A minibinder against an Azospirillum response regulator

The binder covers a face of an Azospirillum response regulator where strands and a loop lie between helices, a surface that mixes hydrophobic side chains with polar and charged ones. The binder itself is a helical miniprotein of 79 residues. All the structures and binding outcomes described here come from computation, and none has been measured.

Target sequence: MLRIDTIAKPQSTYRTRAPGQPLRVMVVEHDMAAADALAAVVSDLGHTLCGMARTEAEAAELALRERPDLALLDVRLGGGDGIAAARRLKQDHGLRCIFLSGNSDHGTMARITETYPLGVVHKPFSHAQLKVALDLAARRLR

Starting binder: NDEFEDEDEVEFFLAMFIYLFYSNKEKLYKKLDKKGKKLIDKLKEADKNFLSELALEALKSYLRSQSKKEVEKIVKSVL

Predicted complex (target, then binder):
Amino acid sequence: MLRIDTIAKPQSTYRTRAPGQPLRVMVVEHDMAAADALAAVVSDLGHTLCGMARTEAEAAELALRERPDLALLDVRLGGGDGIAAARRLKQDHGLRCIFLSGNSDHGTMARITETYPLGVVHKPFSHAQLKVALDLAARRLR
Amino acid sequence: NDEFEDEDEVEFFLAMFIYLFYSNKEKLYKKLDKKGKKLIDKLKEADKNFLSELALEALKSYLRSQSKKEVEKIVKSVL
Repeated sequence: MLRIDTIAKPQSTYRTRAPGQPLRVMVVEHDMAAADALAAVVSDLGHTLCGMARTEAEAAELALRERPDLALLDVRLGGGDGIAAARRLKQDHGLRCIFLSGNSDHGTMARITETYPLGVVHKPFSHAQLKVALDLAARRLR
Repeated sequence: NDEFEDEDEVEFFLAMFIYLFYSNKEKLYKKLDKKGKKLIDKLKEADKNFLSELALEALKSYLRSQSKKEVEKIVKSVL
């Protein structure tokens, strides 16, 4: 069996990570600076940034138009509820998400985990942490 | 019900365990029972890049052997 790659690799190293097909990632984040930082990491990891939305309504429009594989979705959407937004995006568009959760979101963790998202990444996070979350999501989306 | 109801629930917690293993290994380890600790000890050297299919199945089997509420508690406390 090819390990976790679809492409045969030289045996020279323990590299079963030939690039899989890039994910098409939408970022849903109210804070513009945070959204830009996320977009940069997504691109640095070799995925396609297919859109950025600051609100659920914008995310729904992008979901229809761009058909992303997943959303990176901030639990807090300014005046909105990111968890409710995630449920609606999944219900209406089949779009699943990785939640980005801050320290102030500990009181909502039960609501987050009950949606069984693709993952939950606690802020602040490293480039490597987001990479692991995206790699795990890719396996579940196949 | 305290058992995992479907594959999606198990897959979510499997993904979270792997994520926490890479992001907060020591805190995760402290929260595991002896069975979980032994499993993590066997796996920690094998997978710097991504868990092998065998390791993933072993972790999934471990999670199914635990109560869903206990697994949920561990993830919430480490995350």

Each round compares a variant with the parent, the best design up to that point.

1. S23Y changes a serine in the binder's first helix that rests against target Q129. In the computational screen, the mutation is predicted to weaken binding. The tyrosine lies against target H122 instead and the binder shifts, which suggests that the ring cannot be accommodated in the original arrangement. The starting design remains the parent.

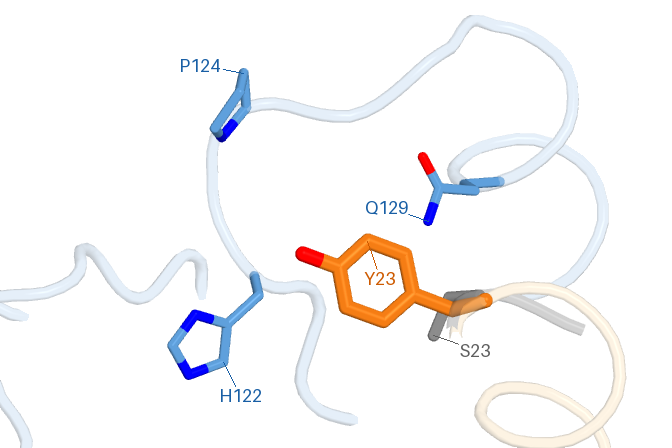
S23Y with target H122, P124 and Q129, showing the old side chain in gray, the new one in orange and target residues in blue. Here and below, any dashes link polar atoms that lie close in one sampled model; the description keeps to bonds found in a majority of the models.

2. L14A+L56I alters two binder leucines: L14 in helix 1 has no lasting target contact, and L56 in helix 4 grazes target R139. For predicted binding, the pair is beneficial and becomes the parent. A14 makes no steady contact either, while I56 settles against R139. The branched isoleucine may fit the arginine's aliphatic stem better, though the effects of the two mutations cannot be separated.

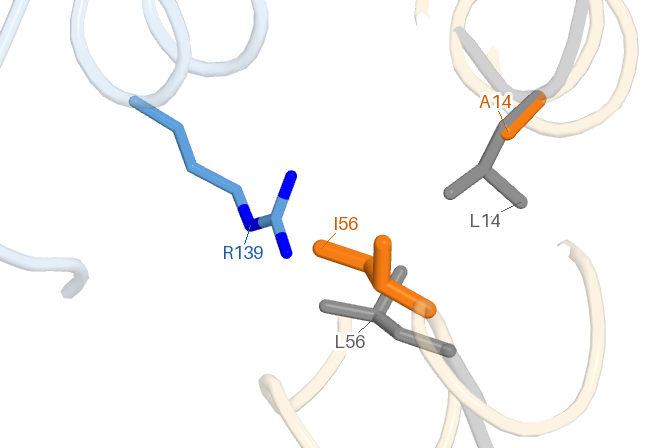
L14A+L56I, shown with target R139.

3. Y19R replaces a helix 1 tyrosine that sits against target V121, Q129 and A133. The mutation strongly destabilizes the modelled complex and is dropped. No reliable placement of the binder emerges, plausibly because a charged group is costly to bury on this largely nonpolar patch.

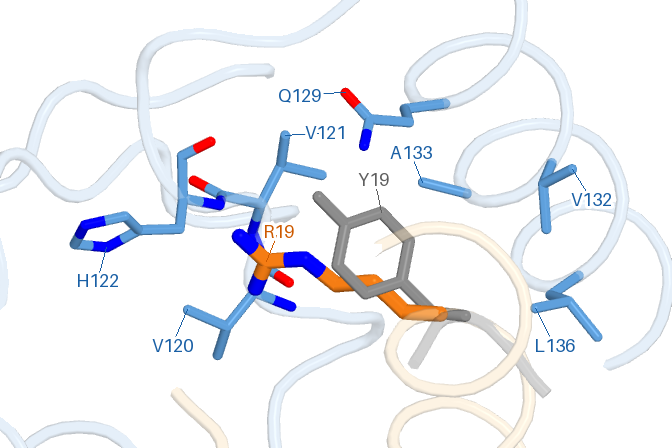
Y19R laid onto the parent's pose, with target residues including V121, Q129 and A133.

4. K68L changes a helix 5 lysine that has no regular partner on the target. With this mutation, predicted affinity falls, so K68 stays. The leucine finds no partner either, but elsewhere binder E11 loses a salt bridge to target R139. The effect seems indirect, and the contacts do not show how it arises.

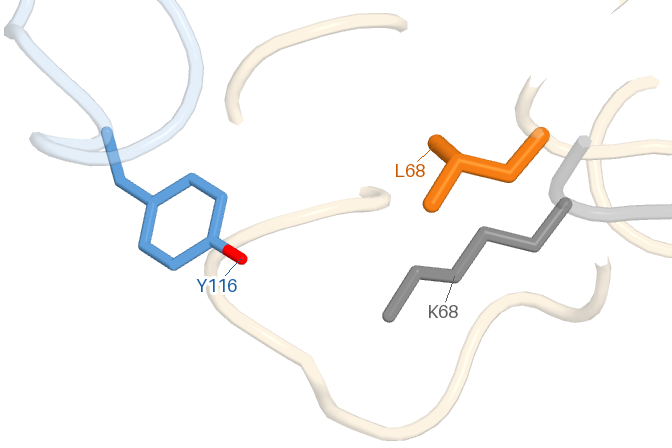
K68L, shown with target Y116.

5. Y22P+F50V changes a helix 1 tyrosine leaning on target V132 and a loop phenylalanine with no steady contact. Against the parent, the computed outcome is strongly negative for binding, and both are discarded. The variant cannot be placed with confidence. Proline is the natural suspect, since it removes the ring and tends to disrupt helices, but V50 may share the blame.

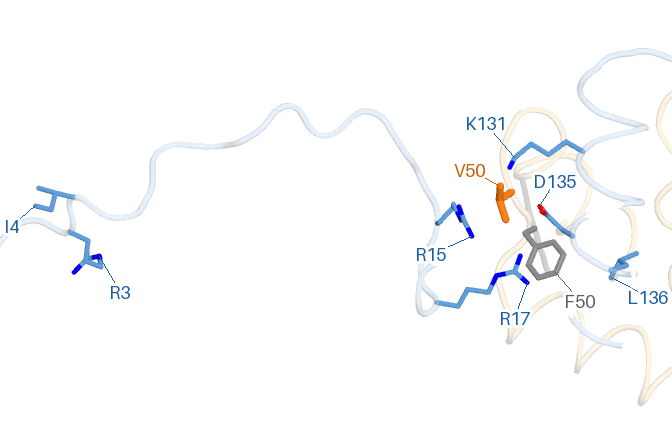
F50V, with target residues including K131, D135 and L136.

6. F50Q+K60L changes the same loop phenylalanine and a helix 4 lysine, neither in sustained contact with the target. As a result, predicted affinity increases, and this variant becomes the parent. The binder takes a different pose, in which L60 brushes target R139 and Q50 has no lasting contact. Removing a positive charge near that arginine could help, although this round alone cannot assign the credit.

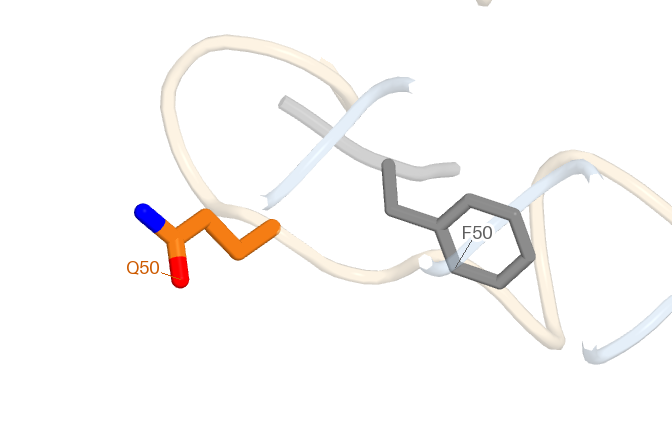
F50Q with the old binder laid onto the new pose and no target residue near enough to draw.

7. E57Q neutralizes a helix 4 glutamate that forms a salt bridge with target R139. The screen predicts essentially unchanged binding, and the parent keeps E57. The glutamine only skims R139, so the bridge appears to add little, perhaps because water competes well for both charges.

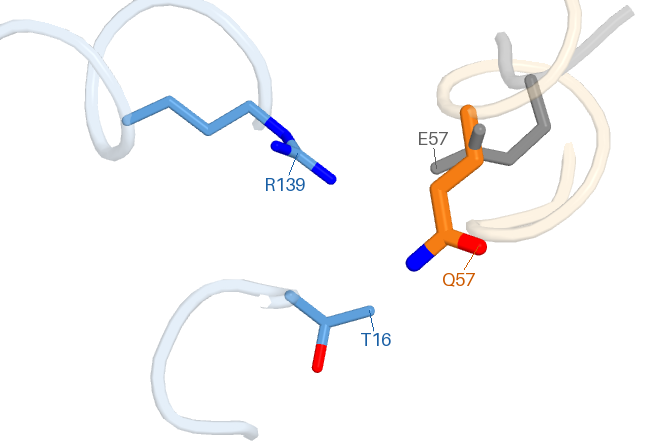
E57Q, shown with target T16 and R139.

8. E9K+Y22S alters two helix 1 residues: E9 just reaches target Y116, and Y22 now rests on target Q129. For modelled binding, the combination is severely detrimental and is not kept. No dependable pose is found. Losing the ring is a plausible cause, as in round 5, but reversing a charge near an arginine-rich surface could also hurt.

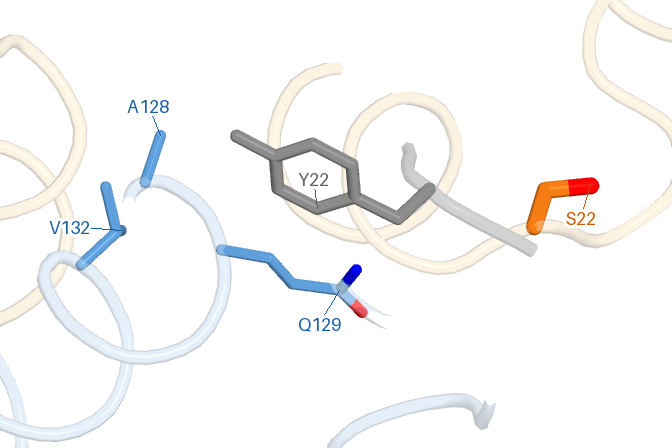
Y22S laid onto the parent's pose, with target A128, Q129 and V132.

9. F13Y adds a hydroxyl to a helix 1 phenylalanine that does not consistently meet the target. The mutation leaves the predicted complex about as stable as before, and F13 stays. The tyrosine is likewise unengaged, which fits a conservative change outside the contact surface.

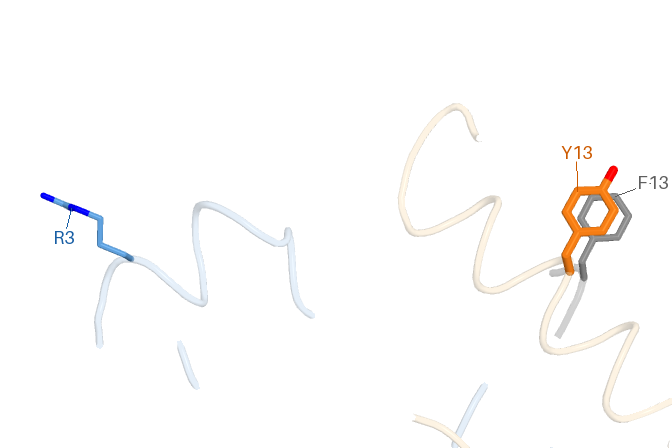
F13Y, shown with target R3.

10. A15Y+I56M changes a helix 1 alanine in light contact with target L118, G119 and L136, and the helix 4 isoleucine seated on target V132 and R139. With these mutations, expected affinity falls sharply, and the parent stands. The binder's position becomes uncertain. A tyrosine probably overfills the space around the alanine, though flexible methionine may also fit less well than isoleucine.

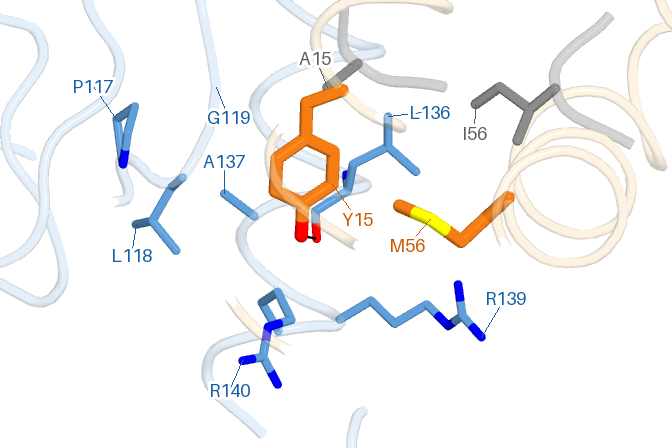
A15Y+I56M, with target residues including L118, G119, L136 and R139.

11. Y19Q returns to the helix 1 tyrosine, which in the current pose lies against target M109, V120, V121 and H122. Relative to the parent, the computed result is strongly negative for binding, so Y19 is retained. The glutamine still meets V120 and H122 and gains hydrogen bonds to H122, including its backbone, but loses M109 and V121. Those bonds apparently cannot repay the lost hydrophobic packing and the cost of burying an amide.

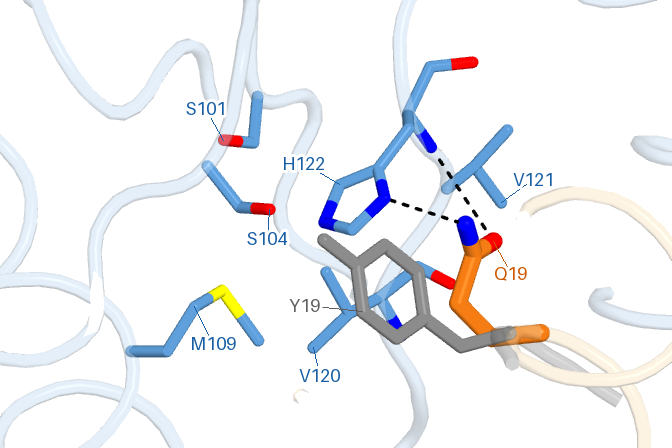
Y19Q, with target residues including M109, V120, V121 and H122.

12. L60Q replaces the helix 4 leucine that brushes target R139. Predicted affinity decreases as a result, and L60 is kept. The glutamine makes glancing contact with target L136 and R139, so the contacts alone do not explain the loss. Leucine may better shield the edge of the interface or stabilize its own helix.

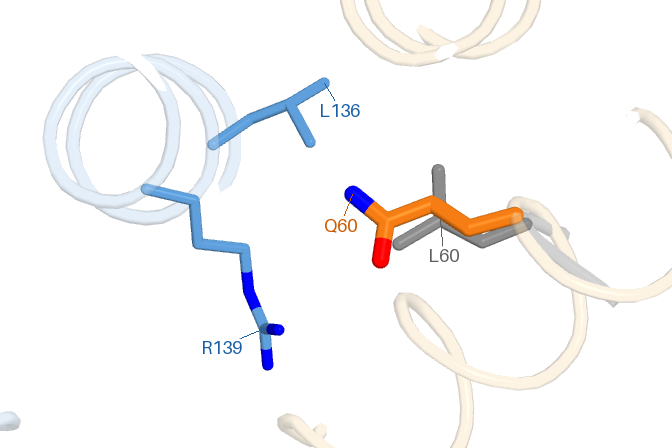
L60Q, shown with target L136 and R139.

13. A15I enlarges the helix 1 alanine lying just within reach of target L118, G119 and L136. In the screen, the mutation is predicted to weaken binding and is set aside. The isoleucine presses on target G119, L136 and R140, and binder M16 gains contact with target T113, but binder D8 loses its salt bridge to target R96. Extra bulk seems to disturb the seating of the helix, consistent with round 10.

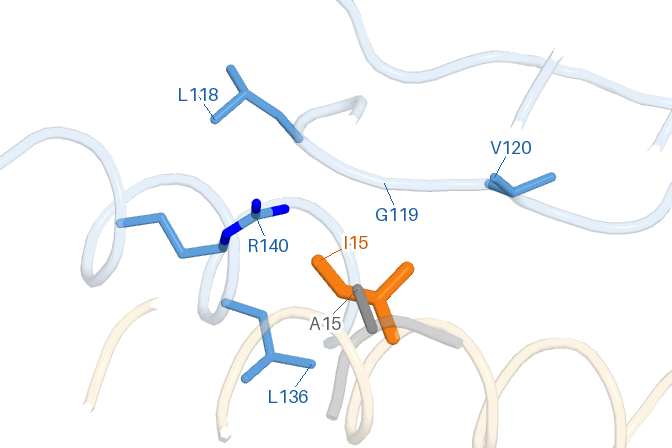
A15I, with target residues including G119, L136 and R140.

14. Y19M puts methionine in place of the helix 1 ring that covers target M109, V120, V121 and H122. For predicted binding, the mutation is roughly neutral, and the parent is unchanged. Methionine rests on V120 and H122, the same residues that glutamine reaches, yet fares much better. Taken with the arginine result, this suggests that hydrophobic character matters more here than an aromatic ring.

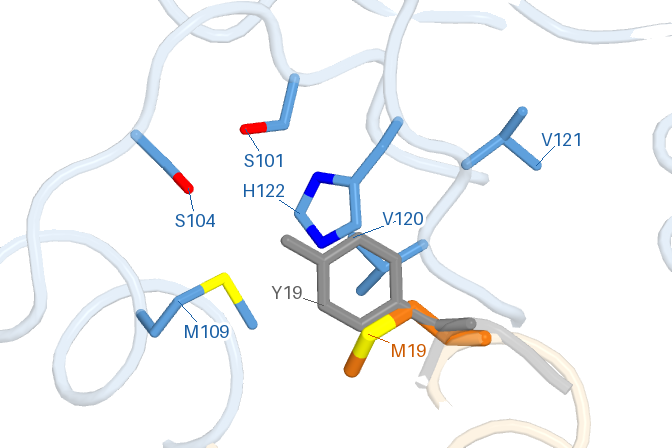
Y19M, with target residues including M109, V120 and H122.

15. D8E+L60K lengthens a helix 1 aspartate that forms salt bridges with target R96 and R140 and a hydrogen bond with target Y116, and restores lysine where L60 grazes target R139. The pair greatly destabilizes the modelled complex and is rejected. The pose shifts: E8 pairs with target K90 and leans on Y116, while K60 has no steady contact. Target L136 trades binder A14 for I18, and binder L79 loses a backbone hydrogen bond to target H106. Both the lost arginine bridges and the restored positive charge could contribute.

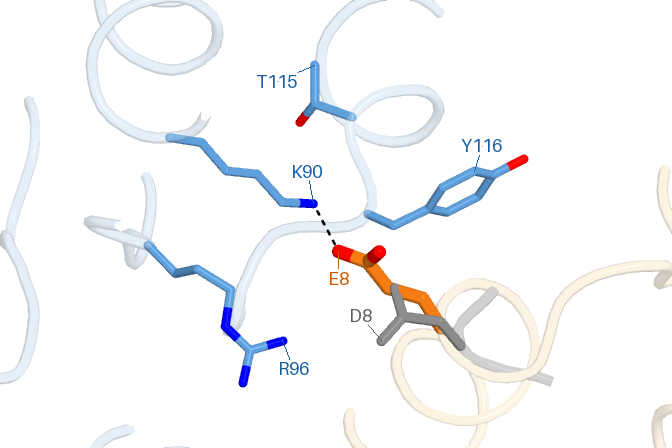
D8E with the old binder laid onto the new pose, alongside target K90, R96, T115 and Y116.

16. Q50F restores phenylalanine in the binder loop, where glutamine has no lasting target contact. With this mutation, predicted affinity rises, and the variant becomes the parent. F50 lies against target A128, while nearby binder S52 gains hydrogen bonds to target K131 and D135 and contact with V132. The ring probably helps seat the loop and the adjoining helix 4. Since this design differs from the round 2 parent only by K60L, that mutation looks like the useful half of round 6.

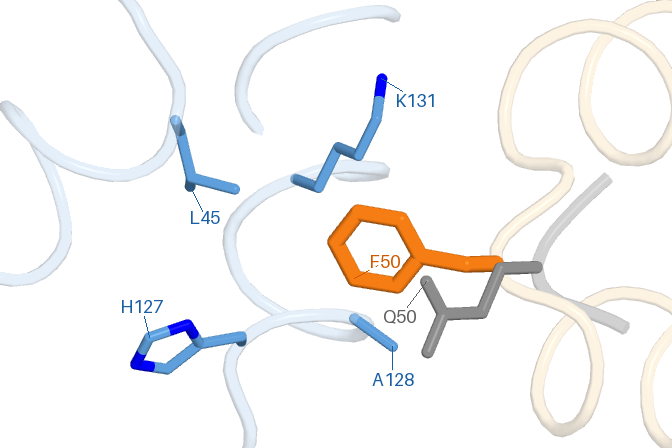
Q50F, shown with target L45, H127, A128 and K131.

The best design overall is the round 16 variant, which carries L14A+L56I+K60L relative to the start. It is predicted to bind far better than the starting design, and its interface is modelled with confidence.

Final binder: NDEFEDEDEVEFFAAMFIYLFYSNKEKLYKKLDKKGKKLIDKLKEADKNFLSELAIEALLSYLRSQSKKEVEKIVKSVL

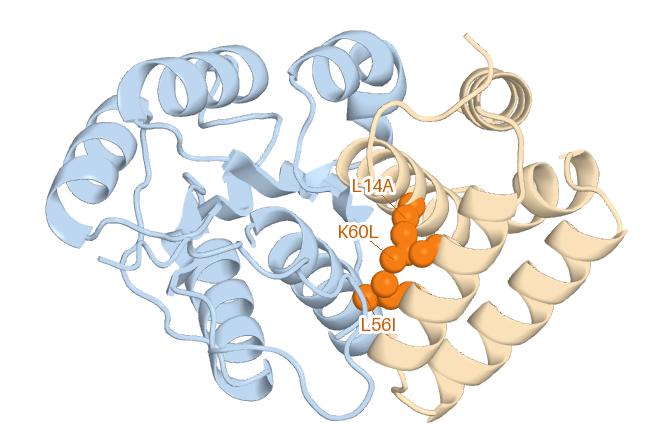
The final complex, with the target in pale blue, the binder in pale orange and side chains that differ from the start as orange spheres.

The predictions favor a binder that lays helices 1 and 4 across this face, with a hydrophobic centre and polar contacts around it. Binder position 19 needs a sizeable hydrophobic side chain over target V120 and H122: tyrosine or methionine serves, whereas arginine and glutamine fare very poorly. Small residues are preferred at binder positions 15 and 23. Binder Y22, on target Q129 and V132, and binder D8, bonded to target Y116 and R140, look worth preserving, although each is mutated only alongside another residue. Binder E11, F12, I18 and L79 also line the interface, but their preferences are untested.

Along helix 4 and its loop, the favored arrangement has binder F50 on target A128, binder S52 hydrogen bonded to target K131 and D135, and binder I56 against target V132, D135, L136 and R139. Leucine does better than lysine or glutamine at binder position 60, while the charge at 57 appears dispensable. The models argue against crowding helix 1, trading central hydrophobic packing for hydrogen bonds, and assuming that a residue with no target contact, such as binder K68, is free to change.